Client: What surface of the target does this nanobody cover? The target is a SiaC family regulatory phosphoprotein domain-containing protein, or one domain of it.

Target sequence: MLDIPATKTSPRIFFSEESKKLKISGESYPENTFAFFEPVFTWLNTELPNYDQVTIEVNIRYMNSSSTKCLLDIMDMLAEAAEKGSNISAIWYYDPENERSHEIALEFGEDVSIPFIIKPEDQSGQS

Starting nanobody: EVQLVESGGGLVQPGGSLTLSCAASGFPFRYSAMAWYRQAPGKKRELVAGIKAWGTTGYMDSVKGRFTISRDNAKNSVYLQMNSLRAEDTAVYYCARLFGGGKLSLARPDSWGQGTLVTVSS

This is the structural model for those sequences.
Amino acid sequence: MLDIPATKTSPRIFFSEESKKLKISGESYPENTFAFFEPVFTWLNTELPNYDQVTIEVNIRYMNSSSTKCLLDIMDMLAEAAEKGSNISAIWYYDPENERSHEIALEFGEDVSIPFIIKPEDQSGQS
Amino acid sequence: EVQLVESGGGLVQPGGSLTLSCAASGFPFRYSAMAWYRQAPGKKRELVAGIKAWGTTGYMDSVKGRFTISRDNAKNSVYLQMNSLRAEDTAVYYCARLFGGGKLSLARPDSWGQGTLVTVSS
Repeated sequence: MLDIPATKTSPRIFFSEESKKLKISGESYPENTFAFFEPVFTWLNTELPNYDQVTIEVNIRYMNSSSTKCLLDIMDMLAEAAEKGSNISAIWYYDPENERSHEIALEFGEDVSIPFIIKPEDQSGQS
Repeated sequence: EVQLVESGGGLVQPGGSLTLSCAASGFPFRYSAMAWYRQAPGKKRELVAGIKAWGTTGYMDSVKGRFTISRDNAKNSVYLQMNSLRAEDTAVYYCARLFGGGKLSLARPDSWGQGTLVTVSS
């Protein structure tokens, strides 16, 4: 089970068994970035093979460069799983009032070989 | 801190072989994509070969069939086996940590080693 609660400096990260969604939301500038993301990498290495379908959903308002690098590694591992036959897709929400969040989503979309949908966050109270 | 230390460069005749090694530390090597780049005098640094966390590889066209990238996660190391070397392979070779999900041709290096010189001359 993967469920990391959000803090002021780090996102919530949660895998929903019901919907098969890996959800990442909030802001990310943890002091030790790899230590924070290590449970996600472990989950990818040990649990992802148990699922024939996974969607990653990203709703990050801000992330520092070390968090960006970790998320890029996560996306690359997901894309590699898709190359090996897993049904992997991504939904990326961006903040329409924050141009950088949209730029990050566009960068990932250009690099990713799996289905990748970019949506503006509708501001309806999503976390 | 991220450290990448290349070794194995040297002088070799055309048609010869050489194995480059890169020892990595300071980051989660087993989950990171890694690559070899090279830079000849007067040219920009170019991607030679890349390898993803679970072993998927990619190569520039001119080295396909001659070079093989591999990794050993237990040793935190990435290797480049270079066979059938040509004069145009002469360059400083750099180990790099990549980020950027998906295509190695679009990947962005974030950290570099000091480089190791490979000279191919008769």

Consultant: It covers a helical face where a hydrophobic patch, including Phe34, Phe41 and Met77, lies beside acidic residues such as Asp76 and Glu80. Every structure and outcome here comes from computation on modelled complexes, not from measurement. Numbering runs sequentially along each chain, and substitutions are always in the nanobody. The parent is the best design so far.

Client: What does R30I/D110P do? Arg30 in CDR1 has no lasting target contact, while Asp110 in CDR3 forms a salt bridge with target Lys69.

Consultant: The mutant ranks far lower, with no reliable binding mode. Losing the charge pair or constraining the loop with proline could be responsible, but neither substitution is isolated.

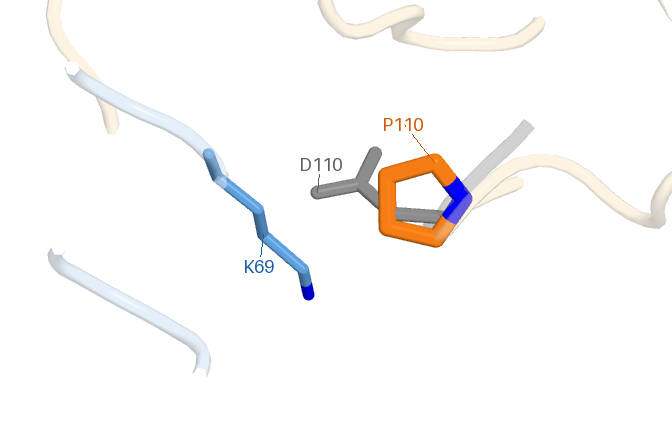
D110P overlaid on the parent's pose near target Lys69, with the old side chain gray, the new one orange and the target blue. Here and below, any dashes link polar atoms that lie close in one sampled model; the description keeps to bonds found in a majority of the models.

Client: And W54E/R108V? Trp54 in CDR2 rests against target Leu44, Leu48, Met77 and Glu80, hydrogen bonding to Asn45 and Glu80. Binder Arg108 pairs with target Asp111.

Consultant: Predicted binding is greatly reduced, and the nanobody's placement becomes uncertain. Glutamate probably suits neither hydrophobic nor acidic neighbours, and valine cannot form a salt bridge. Either could matter.

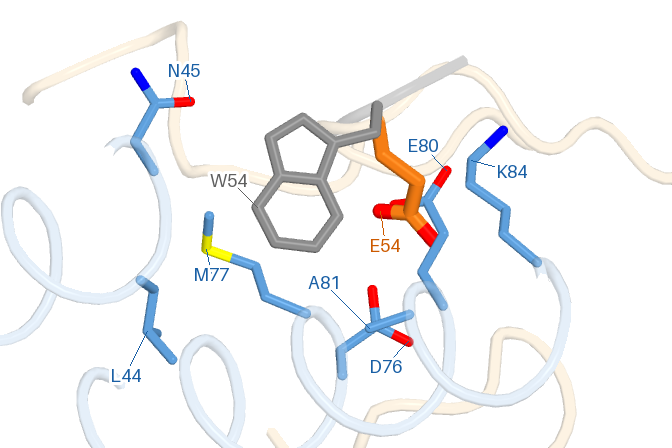
W54E overlaid on the parent's pose, with target residues including Leu44, Asn45, Met77 and Glu80.

Client: What about A33V? Ala33 in CDR1 only grazes target Asp76.

Consultant: It is predicted to be very harmful, leaving no dependable pose. Valine branches close to the backbone and may crowd the loop.

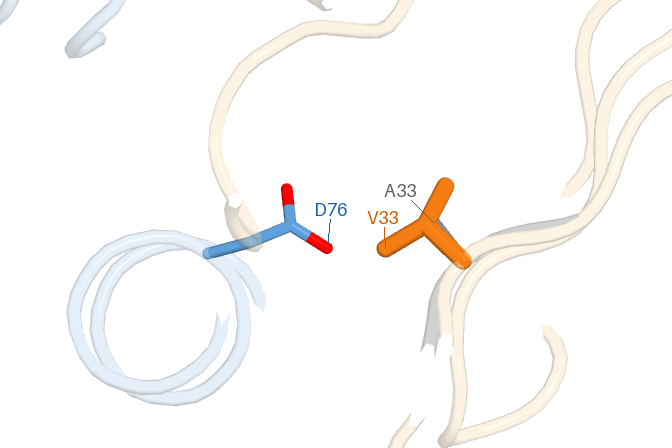
A33V on the parent's pose, beside target Asp76.

Client: How does S32D/R97N fare? Ser32 lightly touches target Asp73, and binder Arg97 has no consistent partner on the target.

Consultant: It ranks far lower and has no clear docking position. The new aspartate may repel target Asp73, though removing the arginine could also contribute.

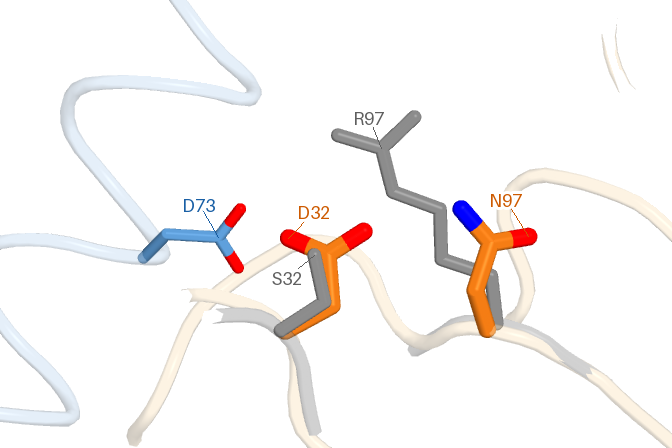
S32D/R97N superimposed on the parent's pose near target Asp73.

Client: And G101R/R108L in CDR3? Gly101 brushes target Asp76, Asp111 and Val112, while binder Arg108 has its salt bridge to that same Asp111.

Consultant: The modelled interaction gets much weaker, with no trustworthy arrangement. Net charge is conserved, so the location of the charge, or glycine's flexibility, may be what counts.

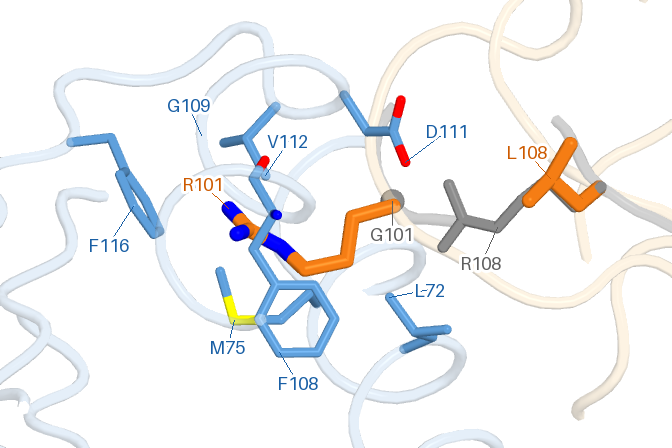
G101R/R108L on the parent's pose, with target residues including Leu72, Phe108, Asp111 and Val112.

Client: What happens with L98G? Leu98 in CDR3 makes only glancing contact with target Asp73.

Consultant: Predicted binding is improved, and this mutant becomes the parent. Gly98 still just grazes that aspartate, and binder Gly102 loses a backbone hydrogen bond to target Asp76. The contacts don't explain the gain; perhaps the loop settles more easily without leucine.

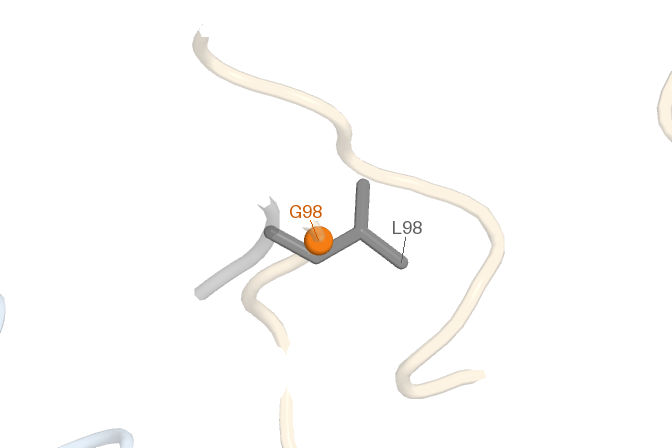
L98G, with no target residue close enough to draw.

Client: From that parent, what about T56R/G98H? Thr56 in CDR2 lies against target Glu80, with backbone and side-chain hydrogen bonds. Binder Gly98 skims target Asp73.

Consultant: The pair ranks far lower, without a convincing pose. Arginine may disrupt threonine's close fit, and histidine restores bulk where removing it helps, but their effects can't be separated.

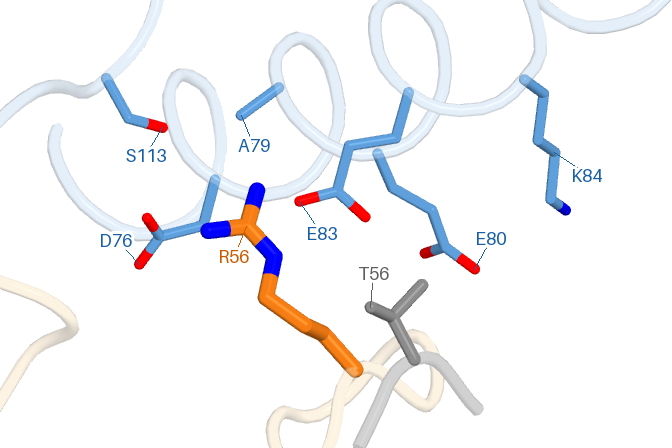
T56R with target residues including Asp76, Glu80, Glu83 and Lys84.

Client: And K52G? Lys52 in CDR2 sits against target Asp76 and Glu80 and forms salt bridges with Asp76 and Glu83.

Consultant: Predicted binding is sharply reduced, and no placement is reliable. Glycine removes both a positive charge and a long contact surface, which this acidic patch probably favors.

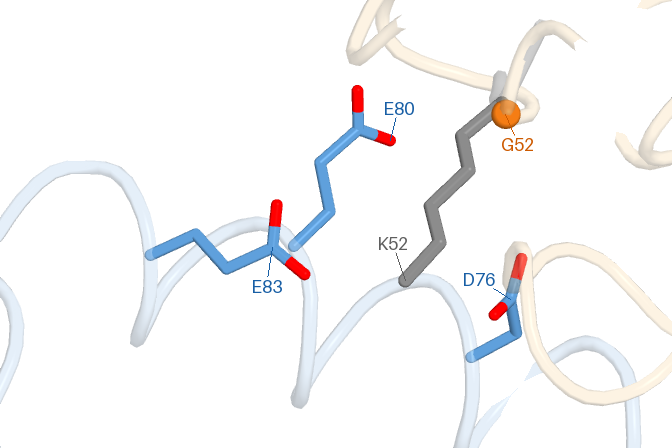
K52G on the parent's pose, facing target Asp76, Glu80 and Glu83.

Client: What does S105Y do? Ser105 in CDR3 has no persistent target contact.

Consultant: It is predicted to be harmless but no better, so the parent stays. Tyr105 brushes target Asp76. Binder Arg108 gains packing against target Asp111, while binder Arg97 loses a salt bridge that it makes to target Asp73 in this parent. These changes may offset each other.

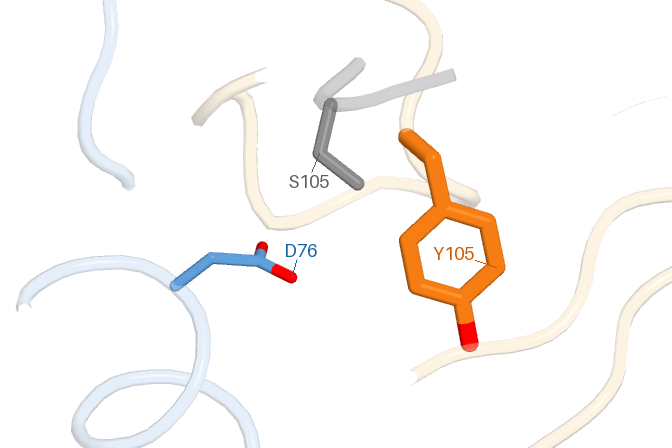
S105Y near target Asp76.

Client: How about A53H? Ala53 in CDR2 touches target Met77 and has a backbone hydrogen bond to Glu80.

Consultant: The mutant ranks about level and isn't kept. The pose shifts, with His53 meeting target Phe41 and hydrogen bonding to Asp73. Binder Trp54 gains contacts while Tyr31 and Lys52 lose some, suggesting an even trade.

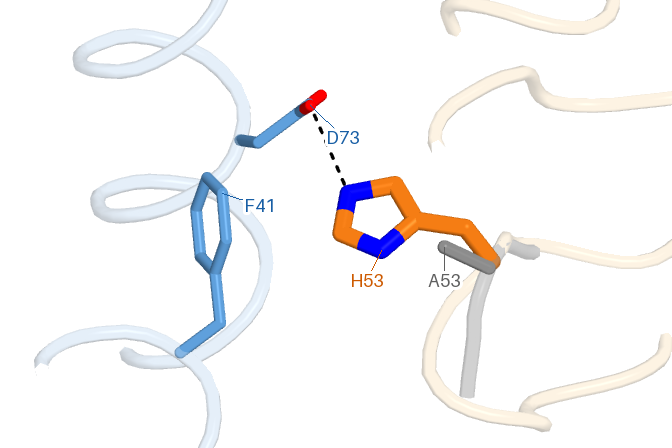
A53H with target Phe41 and Asp73, the parent overlaid on the new pose.

Client: And G102R? Gly102 in CDR3 lightly contacts target Asp76, Asp111 and Ser113.

Consultant: The modelled interaction gets far weaker, with no settled pose. Nearby acids apparently aren't enough to make any positive side chain fit.

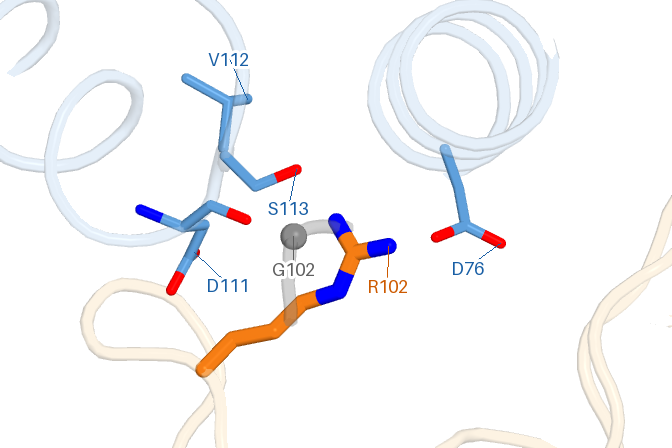
G102R on the parent's pose, near target Asp76, Asp111, Val112 and Ser113.

Client: What about G55R? Gly55 in CDR2 has a backbone hydrogen bond to target Glu80.

Consultant: Predicted binding is essentially unchanged, and the parent stands. Arg55 keeps the same bond, which presumably depends little on the side chain.

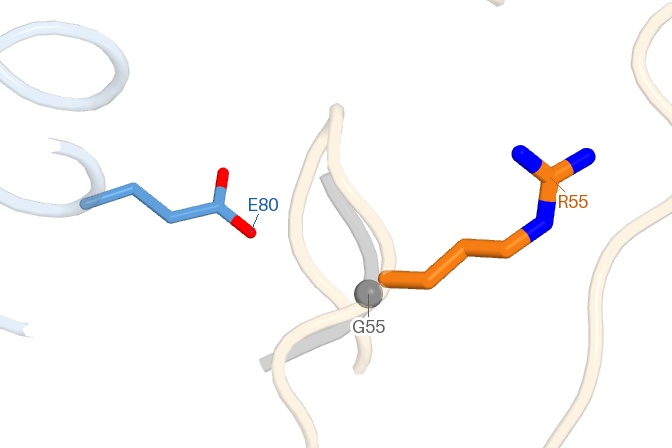
G55R beside target Glu80.

Client: And T56Y alone, replacing the threonine that nestles against target Glu80 and hydrogen bonds to it?

Consultant: It ranks far lower, and the complex is no longer modelled with confidence. Tyrosine retains a hydroxyl, but its ring probably holds it too far out to reproduce threonine's bonding.

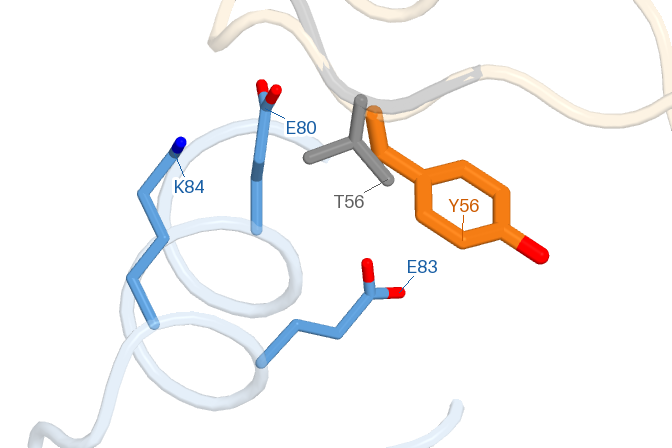
T56Y on the parent's pose, with target Glu80, Glu83 and Lys84.

Client: What does G102K do? This is again the glycine that skims target Asp76, Asp111 and Ser113.

Consultant: It is predicted to be helpful and joins L98G in the parent. Lys102 hydrogen bonds to the backbone of target Glu110 and makes a backbone hydrogen bond with Asp111. Binder Lys103, Ser105 and Leu106 all gain contact with target Glu107, although salt bridges from binder Lys52 to target Asp76 and binder Asp110 to target Lys69 disappear. Since arginine carries the same charge, lysine's slimmer tip may make the difference.

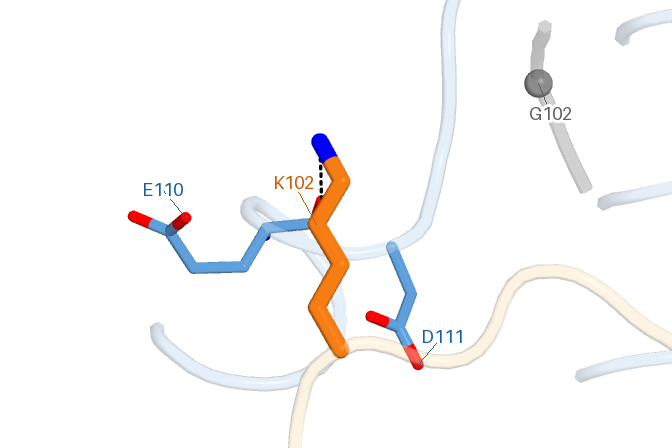
G102K with target Glu110 and Asp111, the earlier parent overlaid on the new pose.

Client: How does R108K fare? Arg108 now lies against target Leu72, forms a salt bridge with Asp76 and hydrogen bonds to the backbone of Asp111.

Consultant: Predicted binding is greatly reduced. Lys108 has only a backbone hydrogen bond to target Lys69. Binder Lys52 regains its bridge to target Asp76, but binder Ala53 and Ser105 lose hydrogen bonds. Arginine's broad guanidinium group likely links partners that lysine cannot hold together.

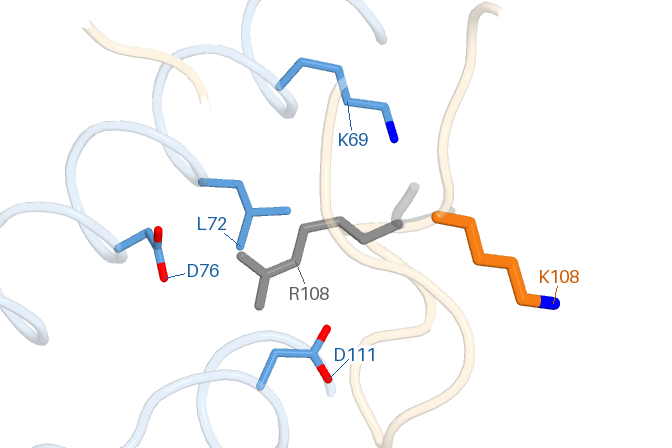
R108K among target Lys69, Leu72, Asp76 and Asp111.

Client: And A33R/L106I? Ala33 grazes target Asp76, while Leu106 in CDR3 rests on target Leu72, Glu107, Phe108 and Asp111.

Consultant: This mutant ranks higher and becomes the parent. Arg33 lies along target Leu72 and Asp76, forming salt bridges with Asp76 and Asp111. Binder Ile106 moves to target Ser65, Thr68 and Lys69, with a backbone hydrogen bond to the last. Binder Lys52 switches its bridge from target Glu83 to Asp76, and binder Lys102 and Ser105 lose hydrogen bonds. Arginine may reach acids that valine cannot, but the parent differs too, and neither substitution earns the credit alone.

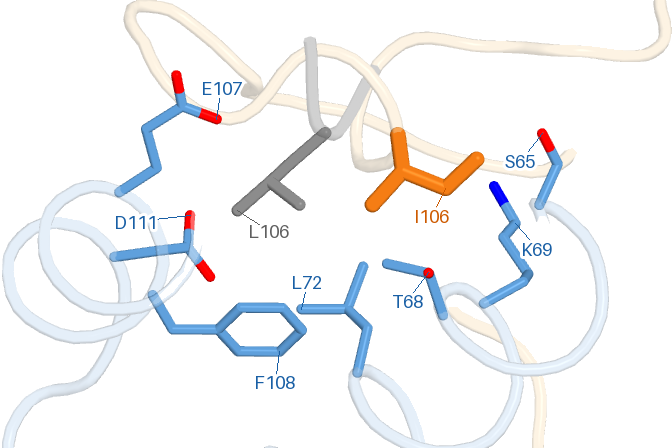
L106I with target residues including Ser65, Thr68, Lys69 and Leu72.

Client: What about T56D? Thr56 still holds target Glu80 and now also hydrogen bonds to Glu83.

Consultant: The modelled interaction gets weaker, so threonine stays. Asp56 sits close to the like charge of target Glu83, and the pose shifts. Binder Pro28, Tyr31 and Arg97 gain contacts, while Lys52, Ala53 and Trp54 lose some. Repulsion is a plausible cause.

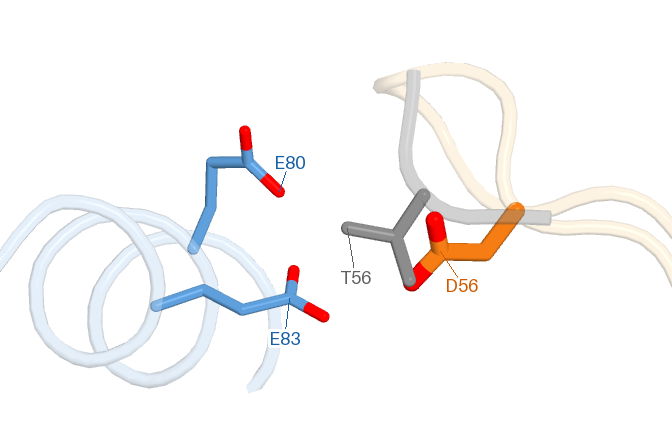
T56D beside target Glu80 and Glu83.

Client: Which design is best overall?

Consultant: The one carrying A33R/L98G/G102K/L106I. It ranks far higher than the start, and its predicted interface is confident.

Its sequence: EVQLVESGGGLVQPGGSLTLSCAASGFPFRYSRMAWYRQAPGKKRELVAGIKAWGTTGYMDSVKGRFTISRDNAKNSVYLQMNSLRAEDTAVYYCARGFGGKKLSIARPDSWGQGTLVTVSS

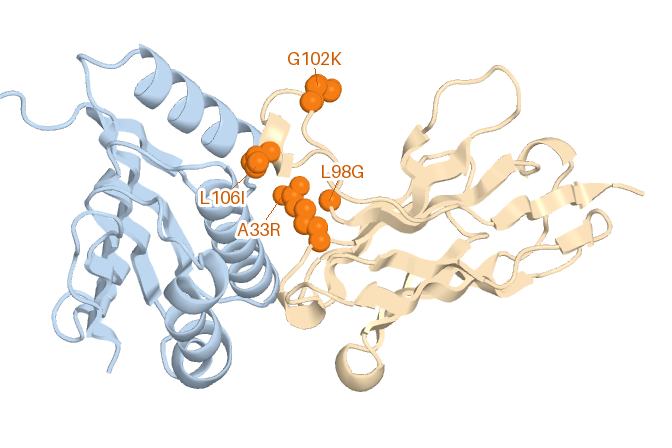
The whole final complex, with the target pale blue, the nanobody pale orange and side chains that differ from the start as orange spheres.

Client: So what does this target want from a binder?

Consultant: The predictions favor ring-shaped side chains over its hydrophobic patch, supplied by binder Pro28, Tyr31 and Trp54, though no single substitution tests them. Its acids favor precisely placed donors and positive charges: binder Lys52 and Arg33 at target Asp76, with that arginine also reaching target Asp111, and the small, polar binder Thr56 at target Glu80 and Glu83. Backbone hydrogen bonds from CDR2 further hold target Glu80.

In CDR3, the predictions favor glycine at 98 and lysine at 102. Binder Lys103 and Asp110 pair with target Glu110 and Lys69 respectively, while binder Leu104 and Ile106 provide packing. Arginine is preferred to lysine at binder position 108 where they are compared, although it isn't a main contact in the final model.

They disfavor removing the binder's Lys52, or placing bulky or acidic residues at 56, valine at 33 or arginine at 102. Extra positive charge alone is not enough: predicted binding seems to improve when the side chain's reach and shape also suit its site.